Redesigning a nanobody against thioredoxin

The target was a thioredoxin from Alphaproteobacteria: MSNLVSISDSDFEVQAIRSDLPVLLDFTASWCAPCKALLPALEDVAAAVAGRGRILKIDVDDNPDLAKRFEVRGVPTLILMKDGEVKERLMGQHSRGKLLAKFEQYIEEAN

The starting nanobody, numbered sequentially along its chain, was: QVQLVESGGGSAQPGGSLRLSCAVSGSNLDKSPYGWFRQAPGKQRELVARIISDGDEPNYADSVKGRFTISRDNGWNTVYLQSNSLKPEDSAVYYCNVAKGSYPDMVYPQYWGQGTQVTVSS

In silico complex, binder last:
């Protein structure tokens, strides 16, 4: 069972924009093999930052307008947000360590 | 360079049928996921159907299940949407989509056609 929360257009504002915590958006698709390969790293990061940050999955087939809003032209695309602002944009495969370090940077930056 | 051109749109009566076609140009698309999306005026774009080359069953929106069928030819140069039992609610611009893998970066860029209008009289 994945610890990652899936969201849609309908709950995006509350879950991501109005979040008190840094949020990593995982733009993904069911047909995307590299997205599936990334999931173990994302689950590890989600567990490591639990209570201090959130990882939210957004399926681009279910949410094409949300993907367009963030200019997501391919999957996987990871977007780190804090205080309703985009802070980082990462495309493709990334290691658990890199993702965690990026996330931890904005947790510490939250003052 | 991937290019997609939709055709087969037009007007239909309720209960009628249209067959949408998407001509795809580009190389190495044999295993790429193809899809059809649609957008009615004032509404968000929505997935209609997705087909994946490796034997997976097509995925359909609940609103079109049993009425629409996505398929592709053996050469993967053309994708079809057979749209049966049409309803006024099916009126929209229909867009063809393909996601092509990029193995060095492990990213699936997506490409879109310009769209074809389907109008079902009320």
């Amino acid at each position: 069972m994945s610890n990652l929360v899936s969201i849609s257009d309908s709950d995006f504002e509350v879950q991501a924009i109005r979040s008190d915590l840094p949020v990593l958006l995982d733009f993904t698709a069911s047909w995307c093999a590299p997205c599936k390969a990334l999931l173990p790293a994302l689950e590890d990061v989600a567990a490591a930052v639990a209570g201090r940050g959130r990882i939210l999955k957004i399926d681009v087939d279910d949410n094409p307008d949300l993907a367009k809003r963030f200019e997501v032209r391919g999957v996987p695309t990871l977007i780190l947000m804090k205080d309703g602002e985009v802070k980082e944009r990462l495309m493709g495969q990334h290691s658990r360590g890199k993702l965690l370090a990026k996330f931890e940077q904005y947790i510490e930056e939250a003052n | 360079q991937v290019q997609l051109v939709e055709s087969g749109g037009g007007s239909a009566q309720p209960g009628g049928s249209l067959r949408l076609s998407c001509a795809v140009s580009g190389s190495n698309l044999d295993k790429s996921p193809y899809g059809w999306f649609r957008q009615a005026p004032g509404k968000q774009r929505e997935l209609v159907a997705r087909i994946i080359s490796d034997g997976d069953e097509p995925n359909y929106a609940d609103s079109v299940k049993g009425r629409f069928t996505i398929s592709r030819d053996n050469g993967w140069n053309t994708v079809y949407l057979q749209s049966n039992s049409l309803k006024p609610e099916d009126s929209a611009v229909y867009y063809c989509n393909v996601a092509k893998g990029s193995y060095p970066d492990m990213v699936y860029p997506q490409y879109w056609g310009q769209g074809t209008q389907v109008t079902v009289s009320s």

All structures and outcomes here are model predictions, and none has been checked by experiment.

The first candidate carried Y108→V in the nanobody's CDR3 loop, and it ranked higher than the starting design. Like the tyrosine, the valine rested against the target's W31 and P34 and kept a backbone-to-backbone hydrogen bond with target V75. A small nonpolar side chain apparently sufficed for this hydrophobic patch. The contacts did not explain the gain, however, and binder L47 even lost touch with target D61. This candidate became the template, the best design so far and the base for further replacements.

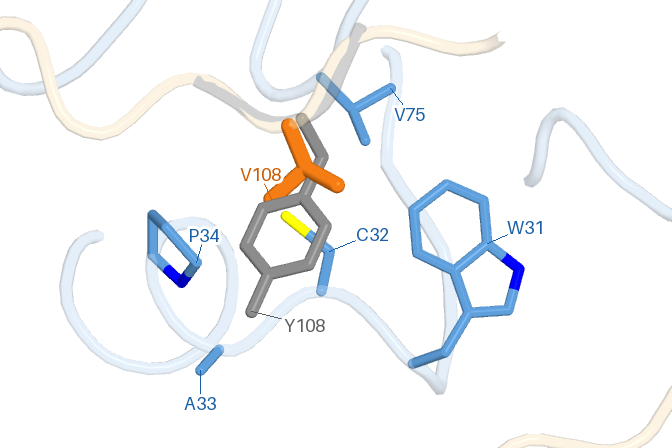
Y108→V beside target W31, P34 and V75, with the old side chain in gray, the new one in orange and target residues in blue. Dashes in these pictures mark polar contacts in a single prediction; the description keeps to bonds found in a majority of the models.

With P109→L, one position along, the modelled interface improved. Both proline and leucine only grazed target R73 and G74, but binder V107 picked up a contact with target V75, and L47 returned to target D61. Proline restricts the backbone, so removing it may have let the neighboring residues settle better. The template now held V108 and L109.

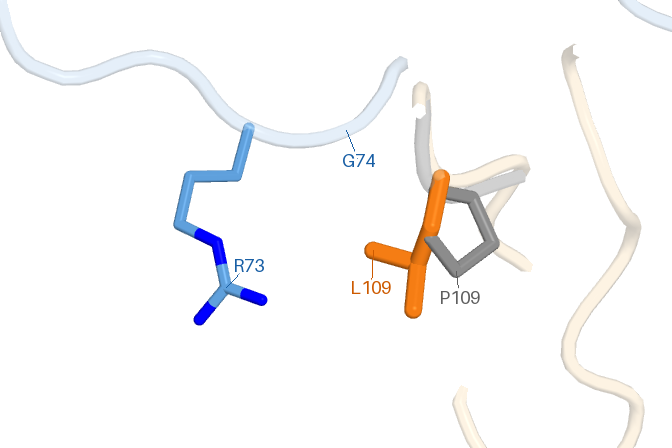
P109→L next to target R73 and G74.

Pairing P33→M in CDR1 with Q110→W in CDR3 was expected to hurt. The methionine touched target W31, as the proline had. The tryptophan kept the backbone hydrogen bond to target R73 and spread over V60 and the stretch from V72 to V75, but it gave up the glutamine's contact with W31. Covering more of the target had not produced a better design, although either replacement could have been responsible. Both were dropped.

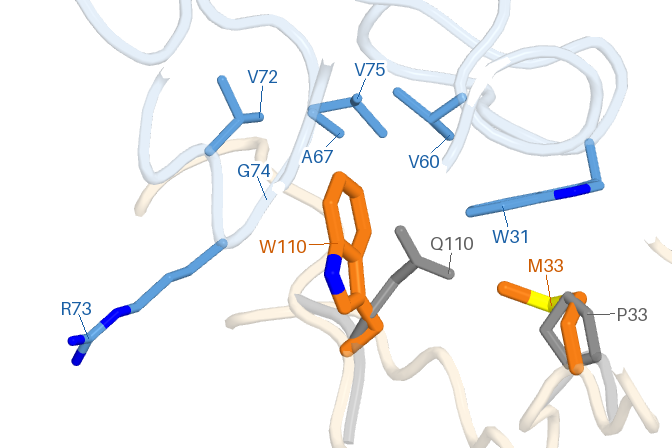
Q110→W and P33→M, with target W31, V60, A67 and V72 to V75.

The combination of M106→G and Q110→L, both in CDR3, outperformed the template in silico. Methionine 106 had leaned on target Q93, whereas glycine only brushed the surface around P34, P76 and Q93. Leucine 110 preserved the W31 contact and the backbone bond to R73, and added packing against R73 itself. A nonpolar side chain plausibly suited the space between the tryptophan ring and the arginine, but the two replacements could not be credited separately. Both joined V108 and L109 in the template.

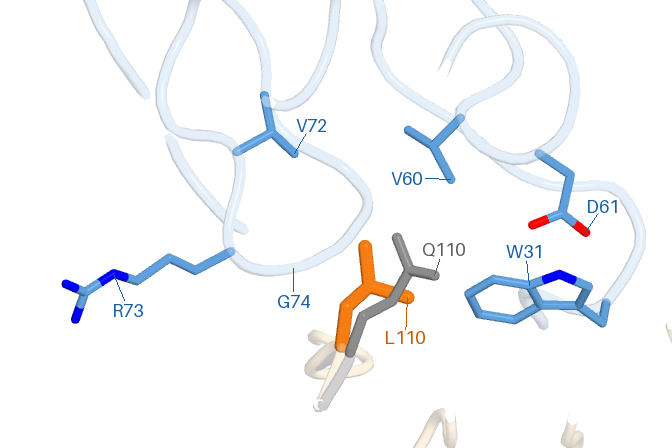
Q110→L among target W31, V60, D61 and V72 to G74.

When R50→M in CDR2 was combined with A99→W in CDR3, the modelled interface deteriorated sharply. The arginine had both lain against target W31 and formed a salt bridge with target D61. Methionine still touched both but had no charge to offer the aspartate. Meanwhile, the tryptophan at 99 reached beyond W31 to V60, G74 and V75, and binder L110 lost its hold on W31. The missing salt bridge, crowding by the new ring, or both may have caused the drop.

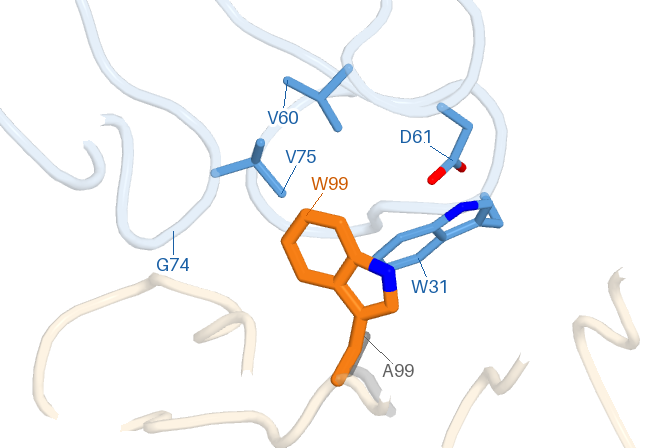
A99→W near target W31, V60, D61, G74 and V75.

On its own, R50→N ranked lower than the template. The short, neutral asparagine made only faint contact with target D61, losing both the salt bridge and the packing on W31. This suggested that the arginine mattered in two ways, with its length reaching the ring and its charge complementing the aspartate. R50 stayed.

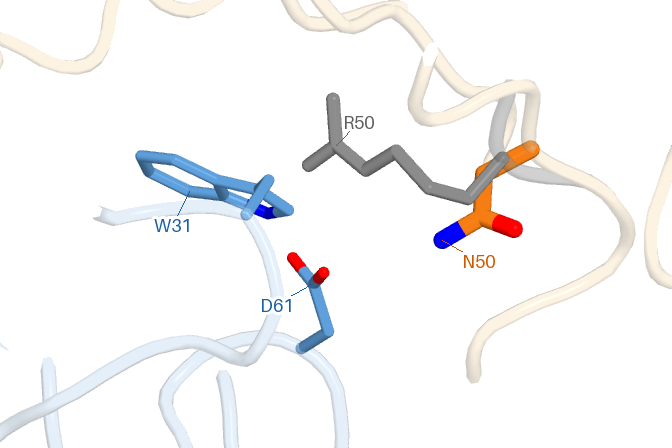
R50→N with target W31 and D61.

D30→R in the binder's CDR1 left the ranking essentially unchanged. Neither residue made lasting contact with the target, which probably explains why even a charge reversal mattered so little. The template kept its aspartate.

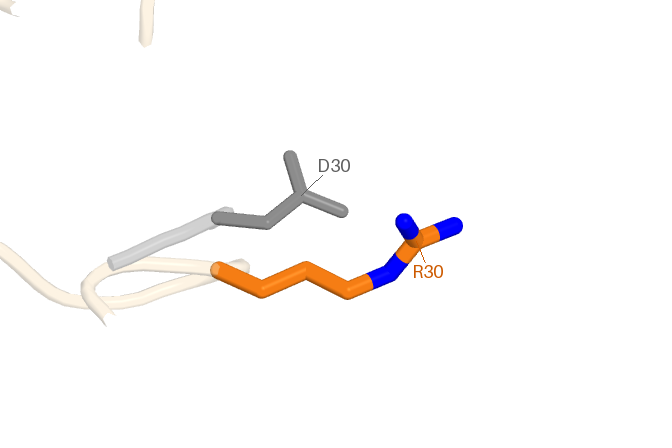
D30→R, with no target residue close enough to be drawn.

A candidate with R50→K and L110→I performed about as well as the template in silico. Lysine reproduced the arginine's packing on target W31 and its salt bridge with D61. Isoleucine kept the W31 contact and the backbone bond to target R73, though it no longer packed against that residue. Each replacement preserved the basic chemistry of its position, one long and positive and the other aliphatic. With no gain, neither was adopted.

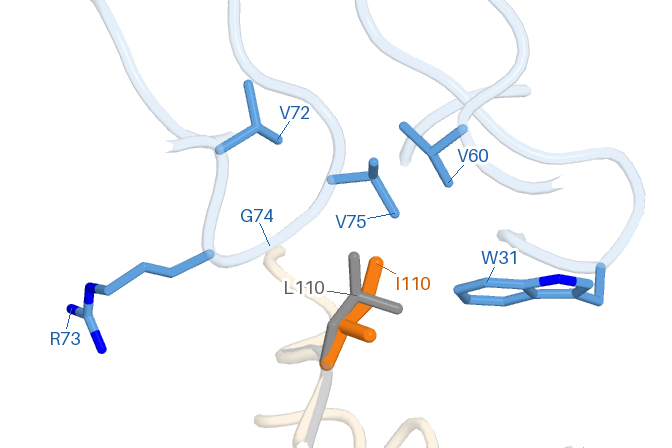
L110→I among target W31, V60 and V72 to V75.

K31→P, in the binder's CDR1, was expected neither to help nor to hurt. The lysine had no persistent partner on the target, and the proline found none either. The loop seemed to tolerate a stiffer backbone here, and the template remained as it was.

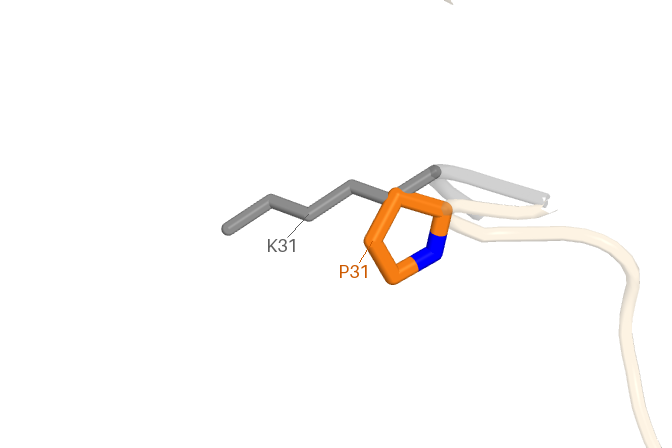
K31→P, with no target residue within drawing range.

After I52→T in CDR2, the modelled interface was of similar quality. The smaller, more polar threonine still sat against target W31. Both side chains branch close to the backbone, and that shared shape may have been enough for this contact. Isoleucine was retained.

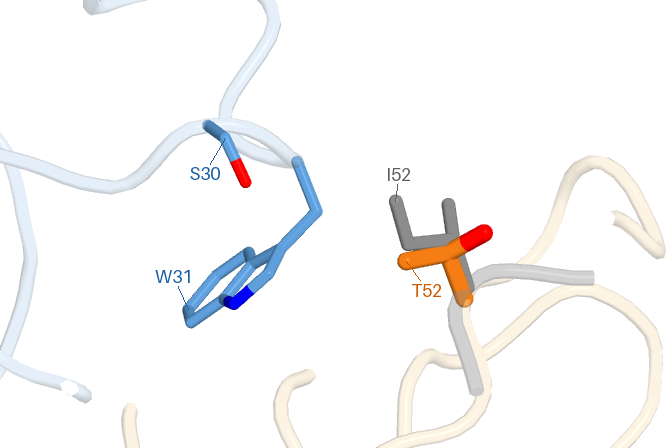
I52→T beside target S30 and W31.

R50→H together with L110→W ranked far lower. No reliable binding pose was predicted, so there were no new contacts to compare. In the template, both positions touched target W31, while R50 also paired with D61 and L110 bonded to the R73 backbone. Histidine is shorter than arginine and mostly uncharged, and tryptophan is much bulkier than leucine. Changing both may have disturbed the site from two directions, and the pair was discarded.

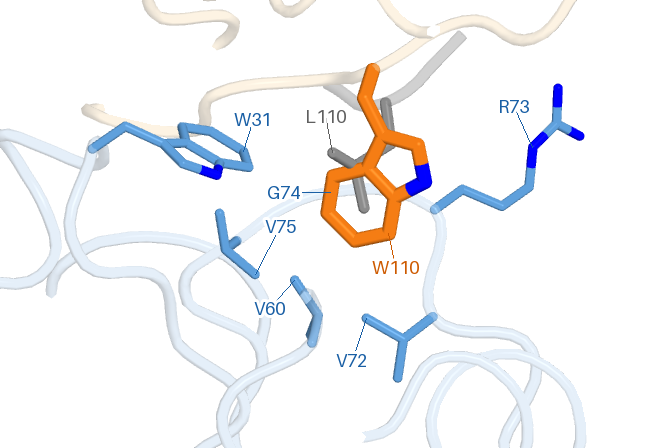
L110→W with target W31, V60 and V72 to V75.

The candidate bearing R50→L and G106→Y underperformed badly in silico. Leucine 50 held on to neither target W31 nor D61, while tyrosine 106 settled against target P34, and the nanobody shifted its position. Binder P33 left W31, and framework residue F37 left D61 and P64. New contacts appeared, including a hydrogen bond from binder Q44 to target S30 and packing of R45 on W31, but they evidently did not compensate. The lost salt bridge fitted the earlier results at position 50, although the added bulk at 106 could also have contributed.

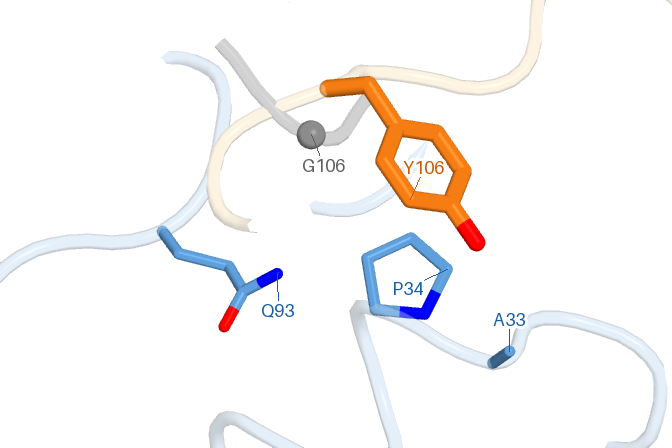
G106→Y near target A33, P34 and Q93.

V107→I in CDR3 ranked level with the template. Isoleucine covered the same target residues as valine, namely G74, V75 and M91. This largely nonpolar patch appeared to accept an extra carbon without rewarding it, so valine stayed.

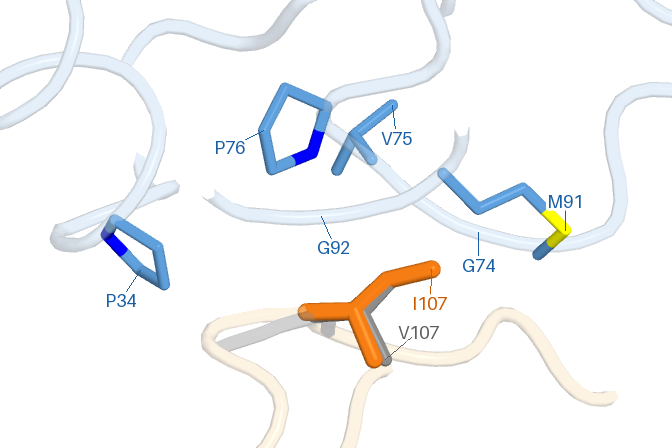
V107→I with target P34, G74 to P76, M91 and G92.

Combining D105→N and L109→I, both in CDR3, made no appreciable difference to the modelled interface. The aspartate had only skimmed target M91, G92 and Q93, and the asparagine had no consistent contact. Isoleucine 109 stayed loosely beside target R73 and G74 and lost the leucine's light touch on M91. Both side chains seemed peripheral, and neither replacement was kept.

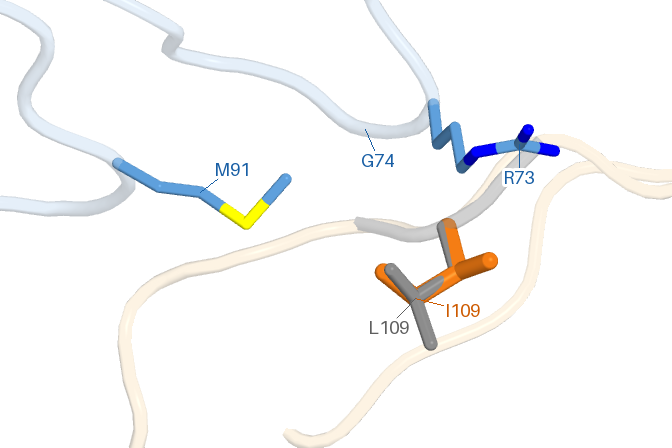
L109→I near target R73, G74 and M91.

V108→F performed on a par with the template in silico. Phenylalanine maintained the contacts with target W31 and P34 and the backbone bond to V75. It also reached target C32, and binder L110 gained a contact with G74. Since an aromatic ring fitted here, size alone was unlikely to explain why valine had outranked tyrosine. The tyrosine's hydroxyl may have been the drawback, though the two comparisons used different templates. V108 remained.

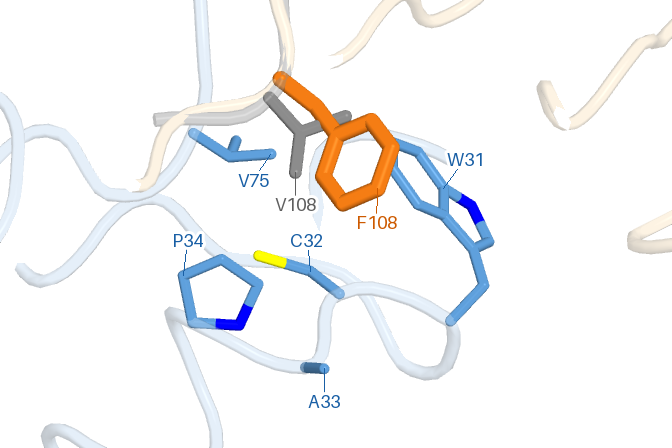
V108→F beside target W31 to P34 and V75.

D105→A alone was expected to have little effect. Alanine lost the aspartate's marginal contacts with target M91 to Q93, supporting the idea that the acidic side chain contributed little. The template was unchanged.

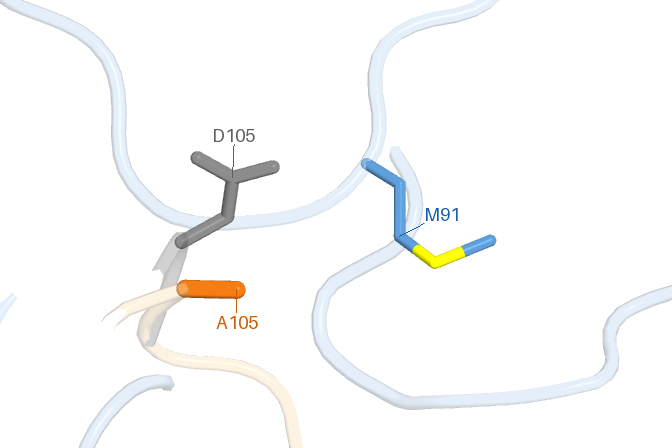
D105→A near target M91.

With V107→L, the ranking again held steady. Leucine kept target G74, V75 and M91 and extended to G92, while framework residue Q44 lost its contact with target D65. Valine, isoleucine and leucine thus looked roughly interchangeable on this patch, and valine was kept.

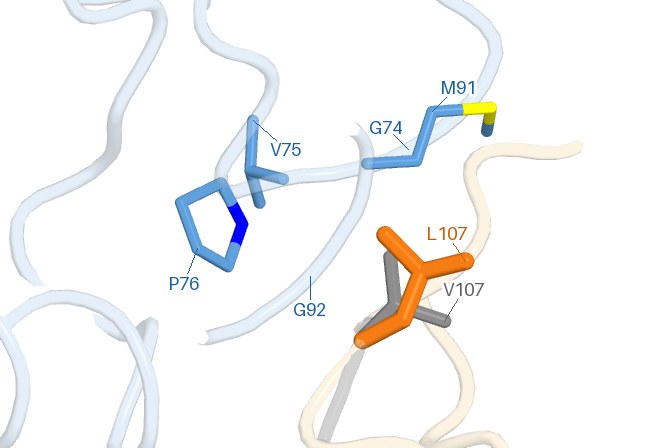
V107→L with target G74 to P76, M91 and G92.

L110→N was expected to hurt severely. The backbone hydrogen bond to target R73 survived, but the side chain no longer packed against W31 or R73. With only one replacement involved, this was the clearest sign that the backbone bond was not enough. Glutamine, leucine and isoleucine had all reached W31, and the short, polar asparagine probably suffered from failing to do so. Leucine stayed in the template.

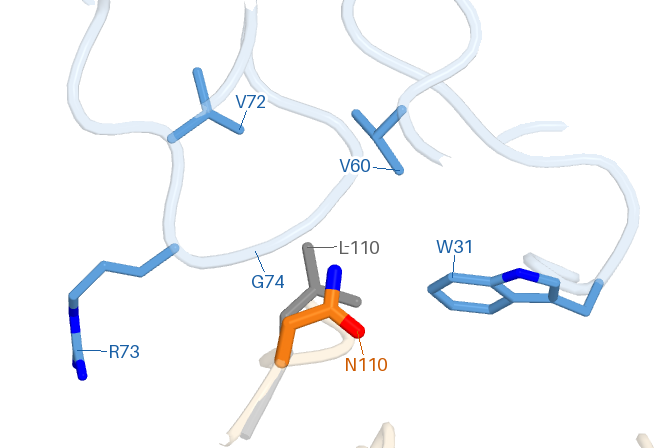
L110→N among target W31, V60 and V72 to G74.

L109→G ranked about the same as the template and was not adopted. Glycine remained in light contact with target R73 and G74, no longer reaching M91, and binder L110 gained a contact with G74. Since the whole side chain could be removed at no evident cost, the earlier benefit of P109→L probably came from losing proline rather than gaining leucine.

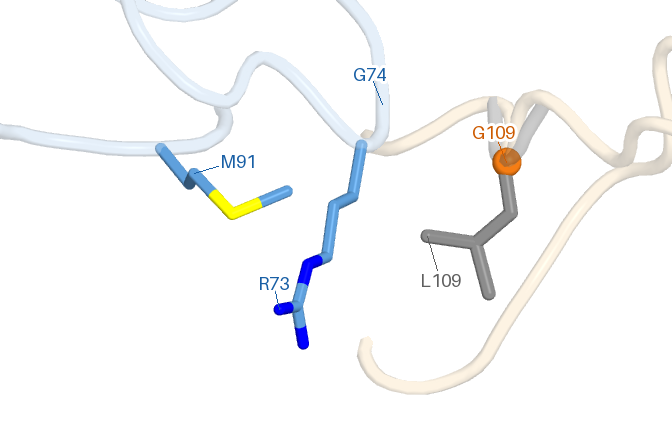
L109→G near target R73, G74 and M91.

The best design overall was the fourth candidate, which carried M106→G, Y108→V, P109→L and Q110→L, all in CDR3. It ranked far higher than the starting nanobody, and its interface was predicted with confidence.

Its sequence was: QVQLVESGGGSAQPGGSLRLSCAVSGSNLDKSPYGWFRQAPGKQRELVARIISDGDEPNYADSVKGRFTISRDNGWNTVYLQSNSLKPEDSAVYYCNVAKGSYPDGVVLLYWGQGTQVTVSS

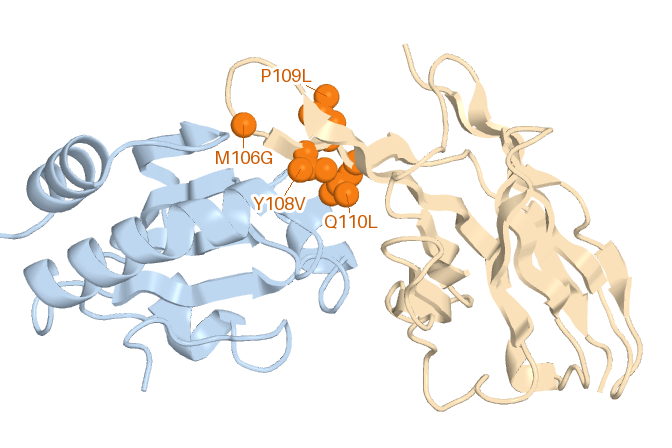
The final complex, with the target in pale blue, the binder in pale orange and the side chains that differ from the start as orange spheres.

Taken together, the predictions favored a binder that surrounded the target's W31, here with P33, R50, I52, A99, V108 and L110. Position 50 called for a long, positive side chain able to lie against that ring and pair with target D61. Arginine did so, as did lysine in a paired replacement, while every candidate with another residue there ranked lower. Position 110 did best with a medium-sized aliphatic residue that reached W31.

The predictions also favored a CDR3 held to the target by backbone hydrogen bonds, from 108 to V75 and from 110 to R73. Valine or phenylalanine suited 108, an aliphatic residue suited 107 against target G74, V75 and M91, and 109 accepted leucine, isoleucine or glycine in place of proline. Framework residues F37, Q44, R45 and L47 completed the modelled interface around target D9, D61, P64 and D65, although R45 sat near the like-charged target K68 and none of these positions was varied. Binder positions 30, 31, 52 and 105 tolerated the replacements tried.

The changes the predictions most clearly argued against were losing the positive charge at 50 and putting a short polar residue at 110. Large aromatics at 99, 106 or 110 also appeared only in lower-ranked candidates, though always alongside another replacement. Preserving the packing on target W31 and the salt bridge to D61 was expected to help more than simply touching more of the target.